# Tuning a nanobody against a Lactococcus garvieae Spx/MgsR protein

The starting design is a nanobody that sits against a mostly helical surface of its target, the Spx/MgsR family RNA polymerase-binding regulatory protein from Lactococcus garvieae.

Target sequence: MIKIYTTSSASSRKAIDWLVSHNLNFKEINWKSHSMTMEEFFKILSLTEKGISEIISKKCLAYHTFSTSLNNLTLEEVFMCVQAQKALLRVPLIFDEHHLQVGFNSDDIRQFIPREVRKVKRNY

Starting design: QVQLQESGGGLVQAGGSLRLSCAASGRTSSINLMGWFRQAPGKEREFVATVFIRSGFPVYADFVKGRFTLSRDNAKNMVYLQMNSLKPEDTAVYYCGAAERLNAGDIVADVAYWGQGTQVTVSS

Predicted starting complex, target first:
Amino acid sequence: MIKIYTTSSASSRKAIDWLVSHNLNFKEINWKSHSMTMEEFFKILSLTEKGISEIISKKCLAYHTFSTSLNNLTLEEVFMCVQAQKALLRVPLIFDEHHLQVGFNSDDIRQFIPREVRKVKRNY
Amino acid sequence: QVQLQESGGGLVQAGGSLRLSCAASGRTSSINLMGWFRQAPGKEREFVATVFIRSGFPVYADFVKGRFTLSRDNAKNMVYLQMNSLKPEDTAVYYCGAAERLNAGDIVADVAYWGQGTQVTVSS
């Protein structure tokens, strides 16, 4: 099951529109009004190649202080920082059991198309 | 088992400063996070500034924008909030809050102990 954390941003809308237009089942979660569980946070981190830096917004006011202190924080403290300062999380954040996309990219989001659907299209 | 006592509230002109103090007493060894929250009339209580006791790392709400500075004295179990450049919209009851566990994904929901509150009124 695809899950997507969104805000009111244009990139969040583009990601949702793409998923709908491809008839993919997904659960949209409004990031401003909802919380992420610690289990889900650790799952998302496990899907990254470079770790926490992939999902943290460098545009956020709190980024500089957060990034310089990261070595001294536990993962639980990092989780709480992200929950408390929601601008720290890059959105849209799109994932399933095996795939992660941070932000919207119209080519990379295709990783969420089921493998069996991709096989059928290649045979055309 | 933990008591929190605020002080330092009052009336101040816009652009002015106040310093809030919070003293923790009782079984404070279980506290992992401590800090400041506020509630304006007709609004929900919101996070302002907190610090992780283990790391000393402070977390600020986005609306603070550098105007408030959180500091602490670990030997005395004291947390302070220096509020500068105060605006009328900062008018609220300010609460000291403390959390034992960091697992709800919402700082306010994790708070286990509250002080009685101190009124801050900023006039134009």
């Amino acid at each position: 099951m695809i899950k997507i954390y969104t805000t009111s941003s244009a990139s969040s809308r583009k990601a949702i529109d793409w998923l709908v237009s491809h008839n993919l089942n997904f659960k949209e979660i409004n990031w401003k009004s909802h919380s992420m569980t610690m289990e889900e946070f650790f799952k998302i981190l496990s899907l990254t190649e470079k770790g926490i830096s992939e999902i943290i917004s460098k545009k956020c006011l709190a980024y500089h202080t957060f990034s310089t202190s990261l070595n001294n924080l536990t993962l639980e403290e990092v989780f709480m920082c992200v929950q408390a300062q929601k601008a720290l999380l890059r959105v849209p954040l799109i994932f399933d059991e095996h795939h992660l996309q941070v932000g919207f990219n119209s080519d990379d989001i295709r990783q969420f198309i089921p493998r069996e659907v991709r096989k059928v299209k290649r045979n055309y | 088992q933990v008591q929190l006592q605020e002080s330092g509230g009052g009336l101040v002109q816009a652009g002015g400063s106040l310093r809030l103090s919070c003293a923790a007493s009782g079984r404070t060894s279980s506290i992992n996070l401590m800090g400041w929250f506020r509630q304006a009339p007709g609004k929900e209580r919101e996070f302002v500034a907190t610090v992780f006791i283990r790391s000393g790392f402070p977390v600020y709400a986005d609306f603070v924008k550098g105007r408030f500075t959180l500091s602490r004295d670990n030997a005395k179990n004291m947390v302070y909030l220096q509020m500068n450049s105060l605006k009328p919209e900062d008018t609220a009851v300010y609460y000291c809050g403390a959390a034992e566990r960091l697992n709800a994904g919402d700082i306010v929901a994790d708070v286990a102990y509250w002080g009685q509150g101190t009124q801050v009124t900023v006039s134009s």

All structures and binding outcomes here are computed predictions, not measurements. Numbering is sequential along each chain and follows no antibody scheme.

In the binder's CDR2, F52 rests on target E77, M80 and C81, and F57 on target T65, S69, L73 and C81. Binder R54 forms a salt bridge with target E77 and a hydrogen bond to the N72 backbone. From CDR3, L102 and I107 cover target M80, while the G105 backbone bonds to target S35. Binder F47 and I107 meet target A84, and binder V59 and Y60 meet target Q85.

Each trial changes the best design so far, called the reference, and is compared with it.

## Trial 1

Q: What does A104L, a larger hydrophobic side chain in CDR3, do?

A: It ranks about the same, so the reference stands. Alanine has no steady target contact, and leucine only grazes target F79, probably burying too little surface to matter.

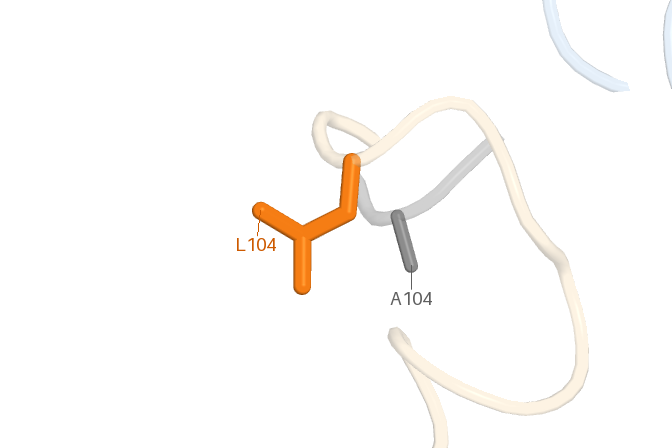
A104L, with the old side chain gray and the new one orange; target residues, blue in close-ups, are too distant to appear here. These views use one predicted model apiece and draw its polar contacts as dashes; the text counts only contacts that most of the models share.

## Trial 2

Q: F57Y adds a hydroxyl to a CDR2 ring. How does the design fare?

A: It is predicted to bind better and becomes the reference. Tyrosine keeps the packing on target T65, S69, L73 and C81 and adds F66, suggesting that it fills this patch more completely. Elsewhere, binder N103 gains contact with target M38, while binder Y60 loses its backbone hydrogen bond to target Q85.

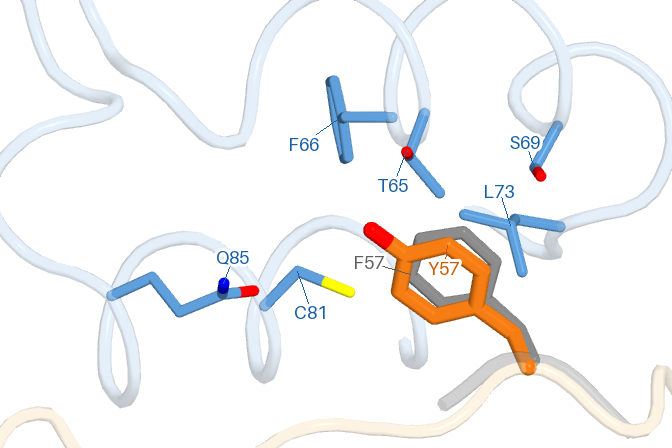
F57Y among target T65, F66, S69, L73, C81 and Q85.

## Trial 3

Q: What happens with F52Y, the same substitution at another CDR2 position?

A: The design ranks far worse, and F52 stays. Phenylalanine lies against target E77, M80 and C81, whereas the tyrosine variant cannot be placed reliably. This largely nonpolar spot may offer a hydroxyl neither room nor a well-placed partner.

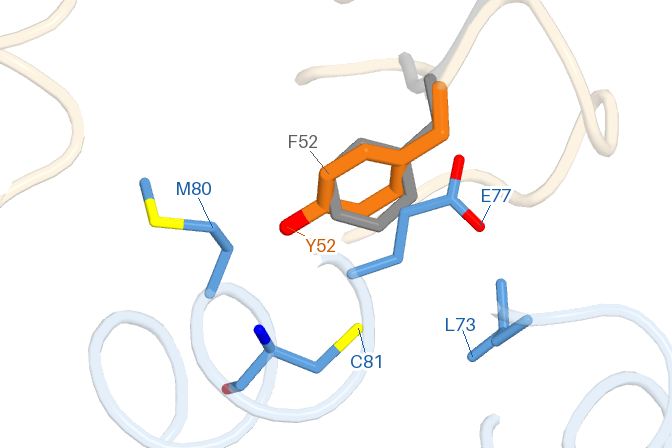
F52Y beside target L73, E77, M80 and C81.

## Trial 4

Q: How does Y57R, which puts a positive charge in CDR2, compare?

A: It is predicted to weaken binding and is dropped. Tyrosine spans the target patch around F66, L73 and C81, but with arginine the binding geometry is uncertain. A flexible, charged chain is probably a poor substitute for a flat ring on these nonpolar residues.

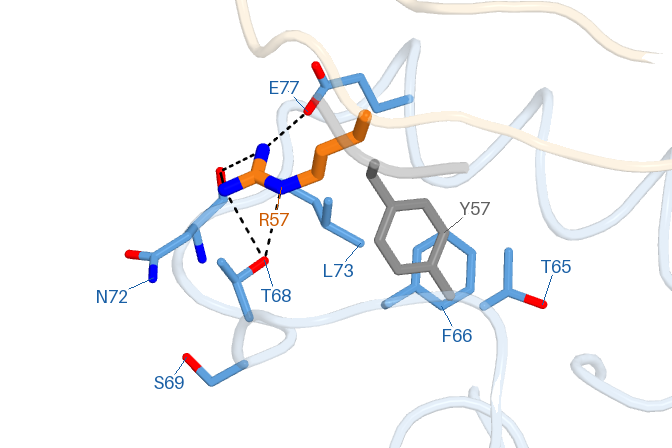
Y57R with target T65, F66, T68, S69, N72, L73 and E77.

## Trial 5

Q: R54T in CDR2 and D106L in CDR3 each remove a charge. What follows?

A: The pair ranks far worse, and neither change is kept. In the reference, binder R54 only brushes target T74 and E77, and binder D106 only brushes target M80. The variant has no dependable pose. Such light contacts do not explain so large a drop, and neither change can be singled out.

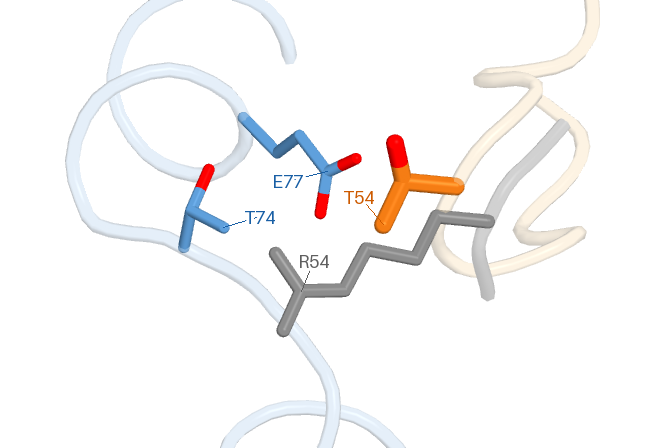
R54T near target T74 and E77.

## Trial 6

Q: What is the effect of Y57I in CDR2 together with L102P in CDR3?

A: Predicted binding is much weaker, so the reference is unchanged. Binder Y57 covers the patch around target L73 and binder L102 rests on target M80, but the variant finds no clear placement. Losing the ring, shortening the leucine or constraining the loop with proline could each contribute.

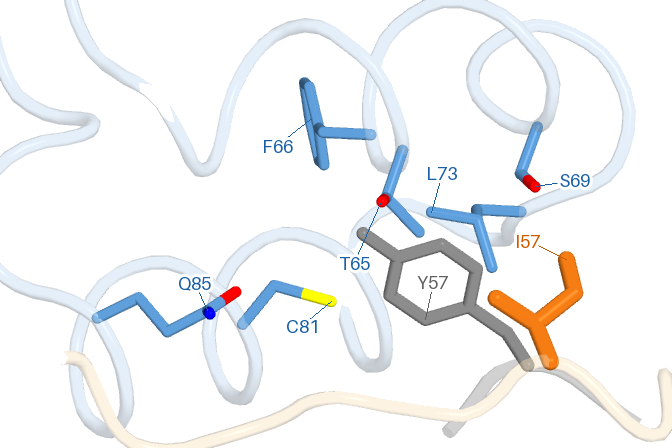
Y57I among target T65, F66, S69, L73, C81 and Q85.

## Trial 7

Q: N103A trims a CDR3 side chain to a methyl group. Where does it rank?

A: It comes out about level with the reference and is not adopted. Asparagine's packing on target M38 gives way to faint contact with M38 and F79, so the amide appears dispensable.

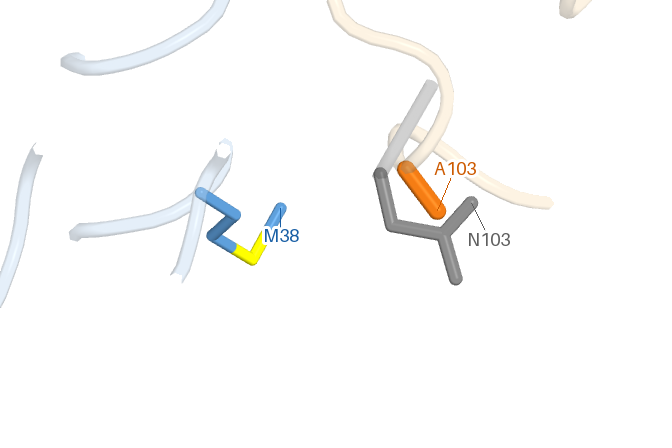
N103A next to target M38.

## Trial 8

Q: How does the design respond to L102P and I107D, both in CDR3?

A: It is predicted to bind far worse, and both changes are discarded. Binder L102 and I107 both lie against target M80, while the variant's position is unresolved. A charged aspartate should suit methionine poorly, and proline may distort the loop. L102P has now appeared in two large losses, though never alone.

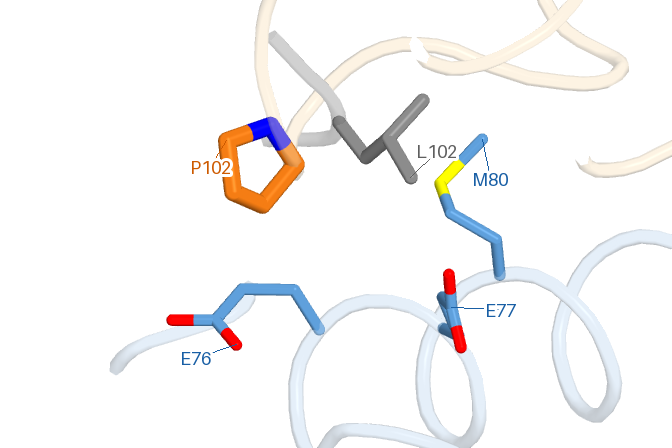
L102P, with the variant laid onto the earlier design's pose, near target E76, E77 and M80.

## Trial 9

Q: What comes of pairing N32K in CDR1 with G105A in CDR3?

A: The pair ranks better, and both changes enter the reference. Binder N32 has no steady contact, but the longer, positive lysine forms a salt bridge with target E76. Alanine trades glycine's backbone hydrogen bond to target S35 for light contact with S35, M36 and Q83. The salt bridge is a plausible contributor, but this trial does not isolate it.

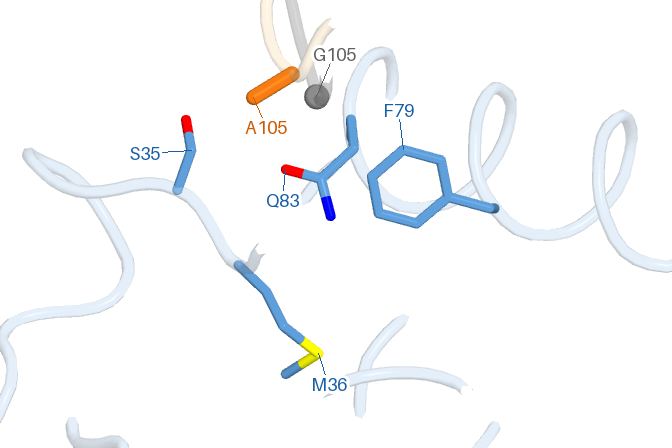
G105A with target S35, M36, F79 and Q83.

## Trial 10

Q: How do S55R in CDR2 and A105P in CDR3 fare together?

A: They are predicted to weaken binding greatly and are set aside. Binder S55 skims target N72, L73 and E77, and binder A105 skims target S35, M36 and Q83. No trustworthy pose emerges for the variant. Arginine may crowd its site despite the nearby negative charge, or proline may force an unsuitable backbone shape.

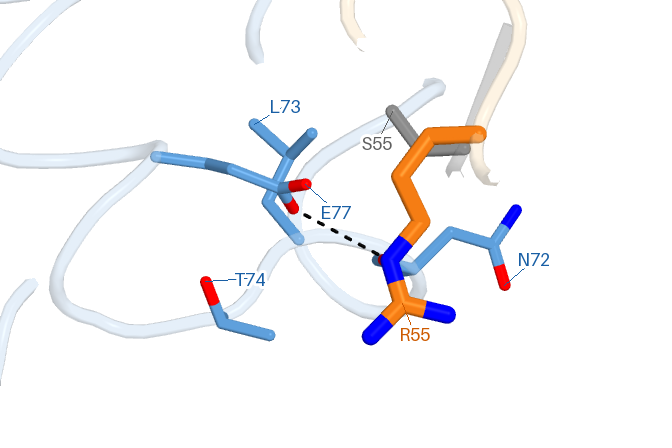
S55R beside target N72, L73, T74 and E77.

## Trial 11

Q: N103D and A104G alter neighbouring CDR3 residues. What is the result?

A: The design is predicted to bind better and takes over as the reference. Aspartate keeps the packing on target M38, and glycine adds target Q83 to light contacts with F79 and M80. Binder A105 gains a backbone hydrogen bond to target Q83, and binder I107 regains target A84. The loop seems to settle more closely, though either change could be responsible.

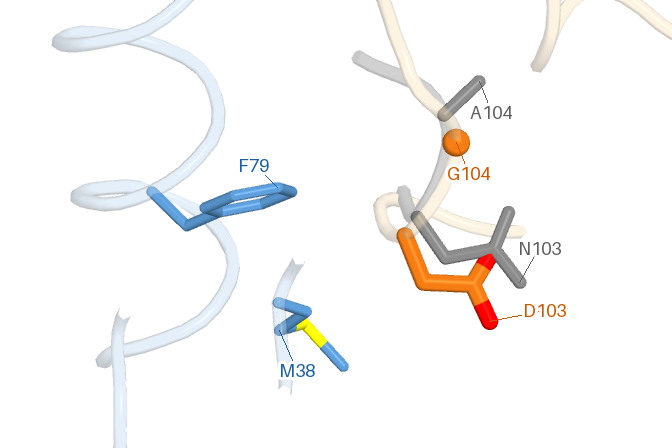
N103D and A104G near target M38 and F79.

## Trial 12

Q: Y57L swaps a CDR2 aromatic ring for an aliphatic side chain. How does it rank?

A: It ranks far worse, so tyrosine remains. Leucine holds on to target T65, S69 and L73 but loses F66 and C81. The salt bridge from binder K32 to target E76 also goes, as does binder R54's packing on target T74. Hydrophobicity alone seems insufficient without the ring's reach and shape.

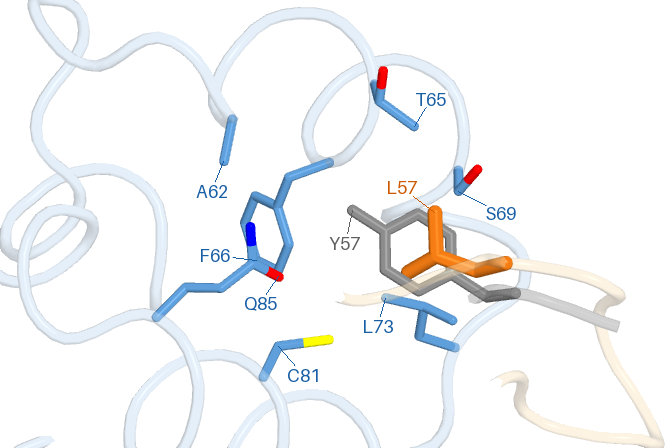
Y57L among target A62, T65, F66, S69, L73, C81 and Q85.

## Trial 13

Q: What do K32H in CDR1 and F52N in CDR2 do in combination?

A: The variant is predicted to bind much worse and is not carried forward. In the reference, binder K32 pairs with target E76 and binder F52 covers target E77, M80 and C81. The variant cannot be positioned with confidence. Mostly neutral histidine is a poor salt-bridge partner and asparagine offers little nonpolar surface, so both may contribute.

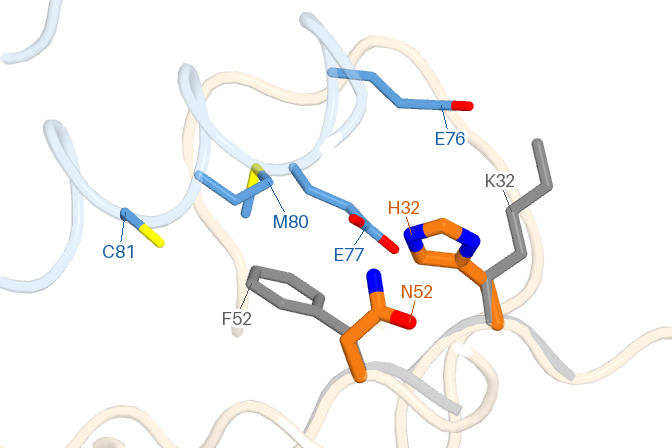
F52N and K32H, with the variant laid onto the earlier design's pose, near target E76, E77, M80 and C81.

## Trial 14

Q: Where does Y57I in CDR2 land when combined with D103G in CDR3?

A: The combination ranks worse, leaving the reference in place. Isoleucine contacts target S69, N72 and L73 but gives up T65, F66 and C81. Glycine replaces packing on target M38 with glancing contact to M38, F79 and M80, and binder K32 loses its salt bridge. New contacts from binder F52 to target L73 and binder V59 to target C81 apparently do not compensate.

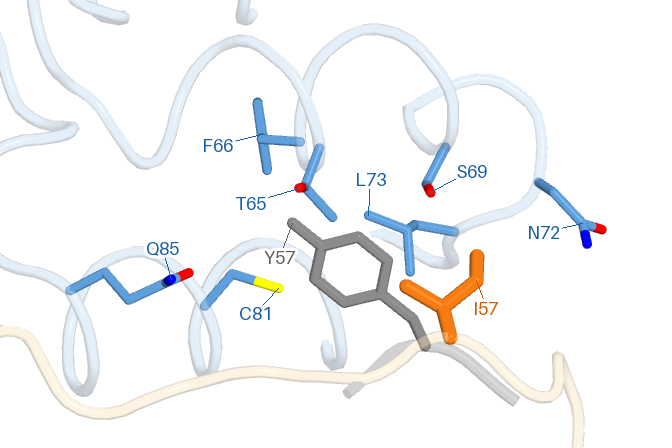
Y57I with target T65, F66, S69, N72, L73, C81 and Q85.

## Trial 15

Q: What is predicted for Y57H in CDR2 plus G104F in CDR3?

A: Binding is predicted to weaken, and neither change is retained. Histidine keeps target T65, S69 and L73 and hydrogen-bonds to S69, but its smaller ring misses F66 and C81. Phenylalanine only grazes target F79 and M80, and binder A105 loses its backbone bond to target Q83. Either loss could account for the drop.

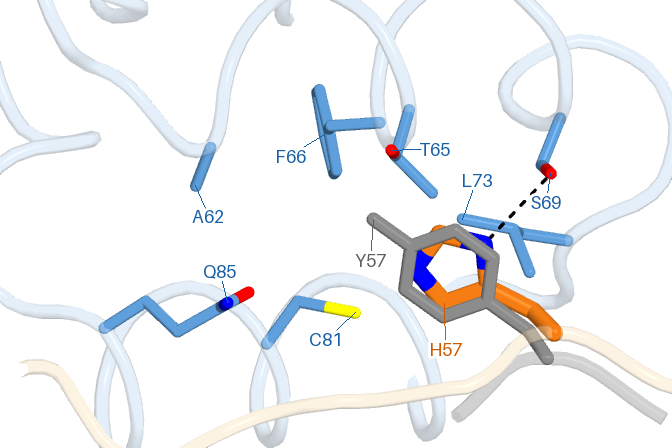
Y57H among target A62, T65, F66, S69, L73, C81 and Q85.

## Trial 16

Q: F52E introduces a negative charge into CDR2. How does it compare?

A: It ranks far worse and is rejected. Phenylalanine sits on target E77, M80 and C81, while the glutamate variant has no convincing placement. The change probably sacrifices nonpolar packing and brings a like charge close to target E77.

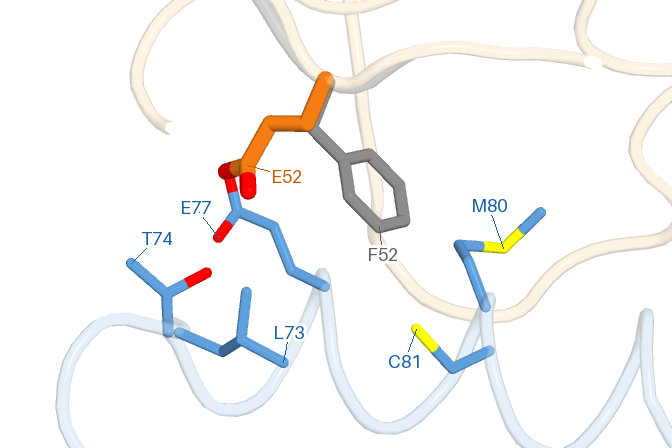
F52E, with the variant laid onto the earlier design's pose, beside target L73, T74, E77, M80 and C81.

## Trial 17

Q: What does G104T, a small branched side chain in CDR3, do?

A: It is predicted to weaken binding, so glycine stays. Threonine still brushes target F79 and M80 but no longer Q83, and binder A105 now packs against Q83 instead of hydrogen-bonding to it. Binder K32 and R54 lose their contacts with target E76 and T74, respectively. Branching near the backbone may shift the loop and the binder with it.

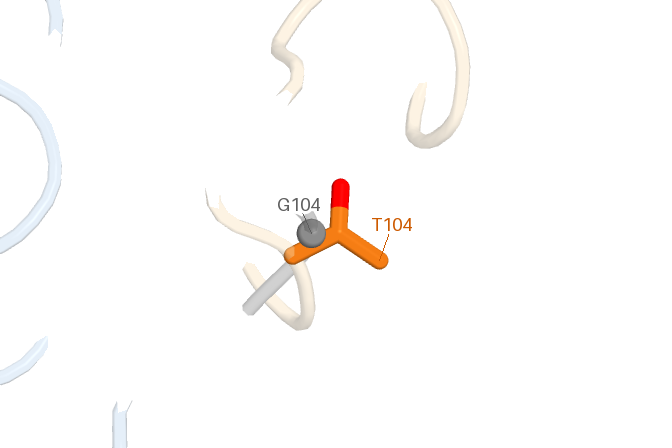
G104T, with no target residue close enough to be drawn.

## Trial 18

Q: I107P places a proline in CDR3. What is the outcome?

A: The design ranks better and becomes the reference. Proline preserves isoleucine's packing on target M80 and A84, and binder G104 gains a backbone hydrogen bond to target Q83. The ring may hold the loop in a useful shape while still supplying nonpolar surface.

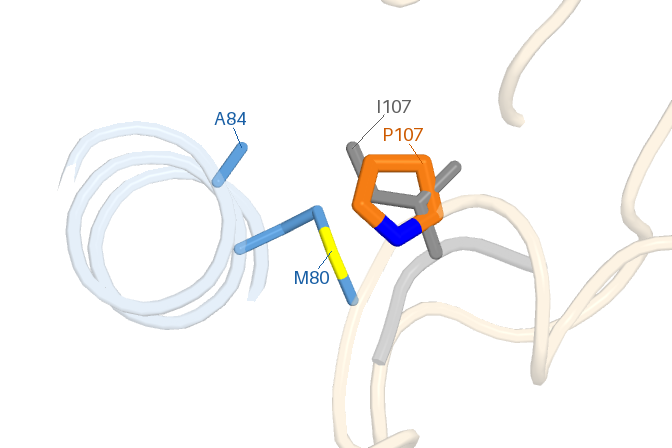
I107P against target M80 and A84.

## The final design

The best design overall carries N32K, F57Y, N103D, A104G, G105A and I107P. It ranks far better than the start, and its interface is predicted with confidence.

Final design: QVQLQESGGGLVQAGGSLRLSCAASGRTSSIKLMGWFRQAPGKEREFVATVFIRSGYPVYADFVKGRFTLSRDNAKNMVYLQMNSLKPEDTAVYYCGAAERLDGADPVADVAYWGQGTQVTVSS

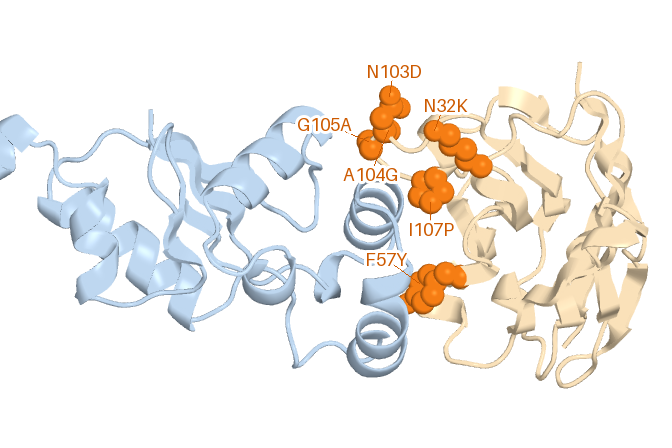
The whole final complex, with the target pale blue, the binder pale orange and the side chains that differ from the start as orange spheres.

## What this target wants from a binder

The predictions favor two aromatic side chains in CDR2. Binder position 52 prefers phenylalanine against target E77, M80 and C81. Position 57 prefers tyrosine, which spans target T65, F66, S69, L73 and C81 and, in the final model, hydrogen-bonds to the F66 backbone.

Beside these rings, the favored design meets the target's acidic residues with positive or polar partners: binder K32 for target E76, and binder R54 and S55 for target E77. None of these three is changed alone, so their separate value is uncertain. Binder F47 adds contact with target A84, and binder V59 and Y60 with target Q85.

In CDR3, the predictions favor nonpolar L102 and P107 over target M80, with small residues at 104 and 105 whose backbones bond to target Q83. Binder D103 rests on target M38, though position 103 appears more tolerant.

The changes to avoid are polar or charged groups at 52, even an added hydroxyl, and smaller or charged replacements at 57. Extra bulk at 104 brings no predicted gain. Proline depends on position: it is favored at 107, whereas every design with proline at 102 or 105 ranks far worse, always alongside a second change.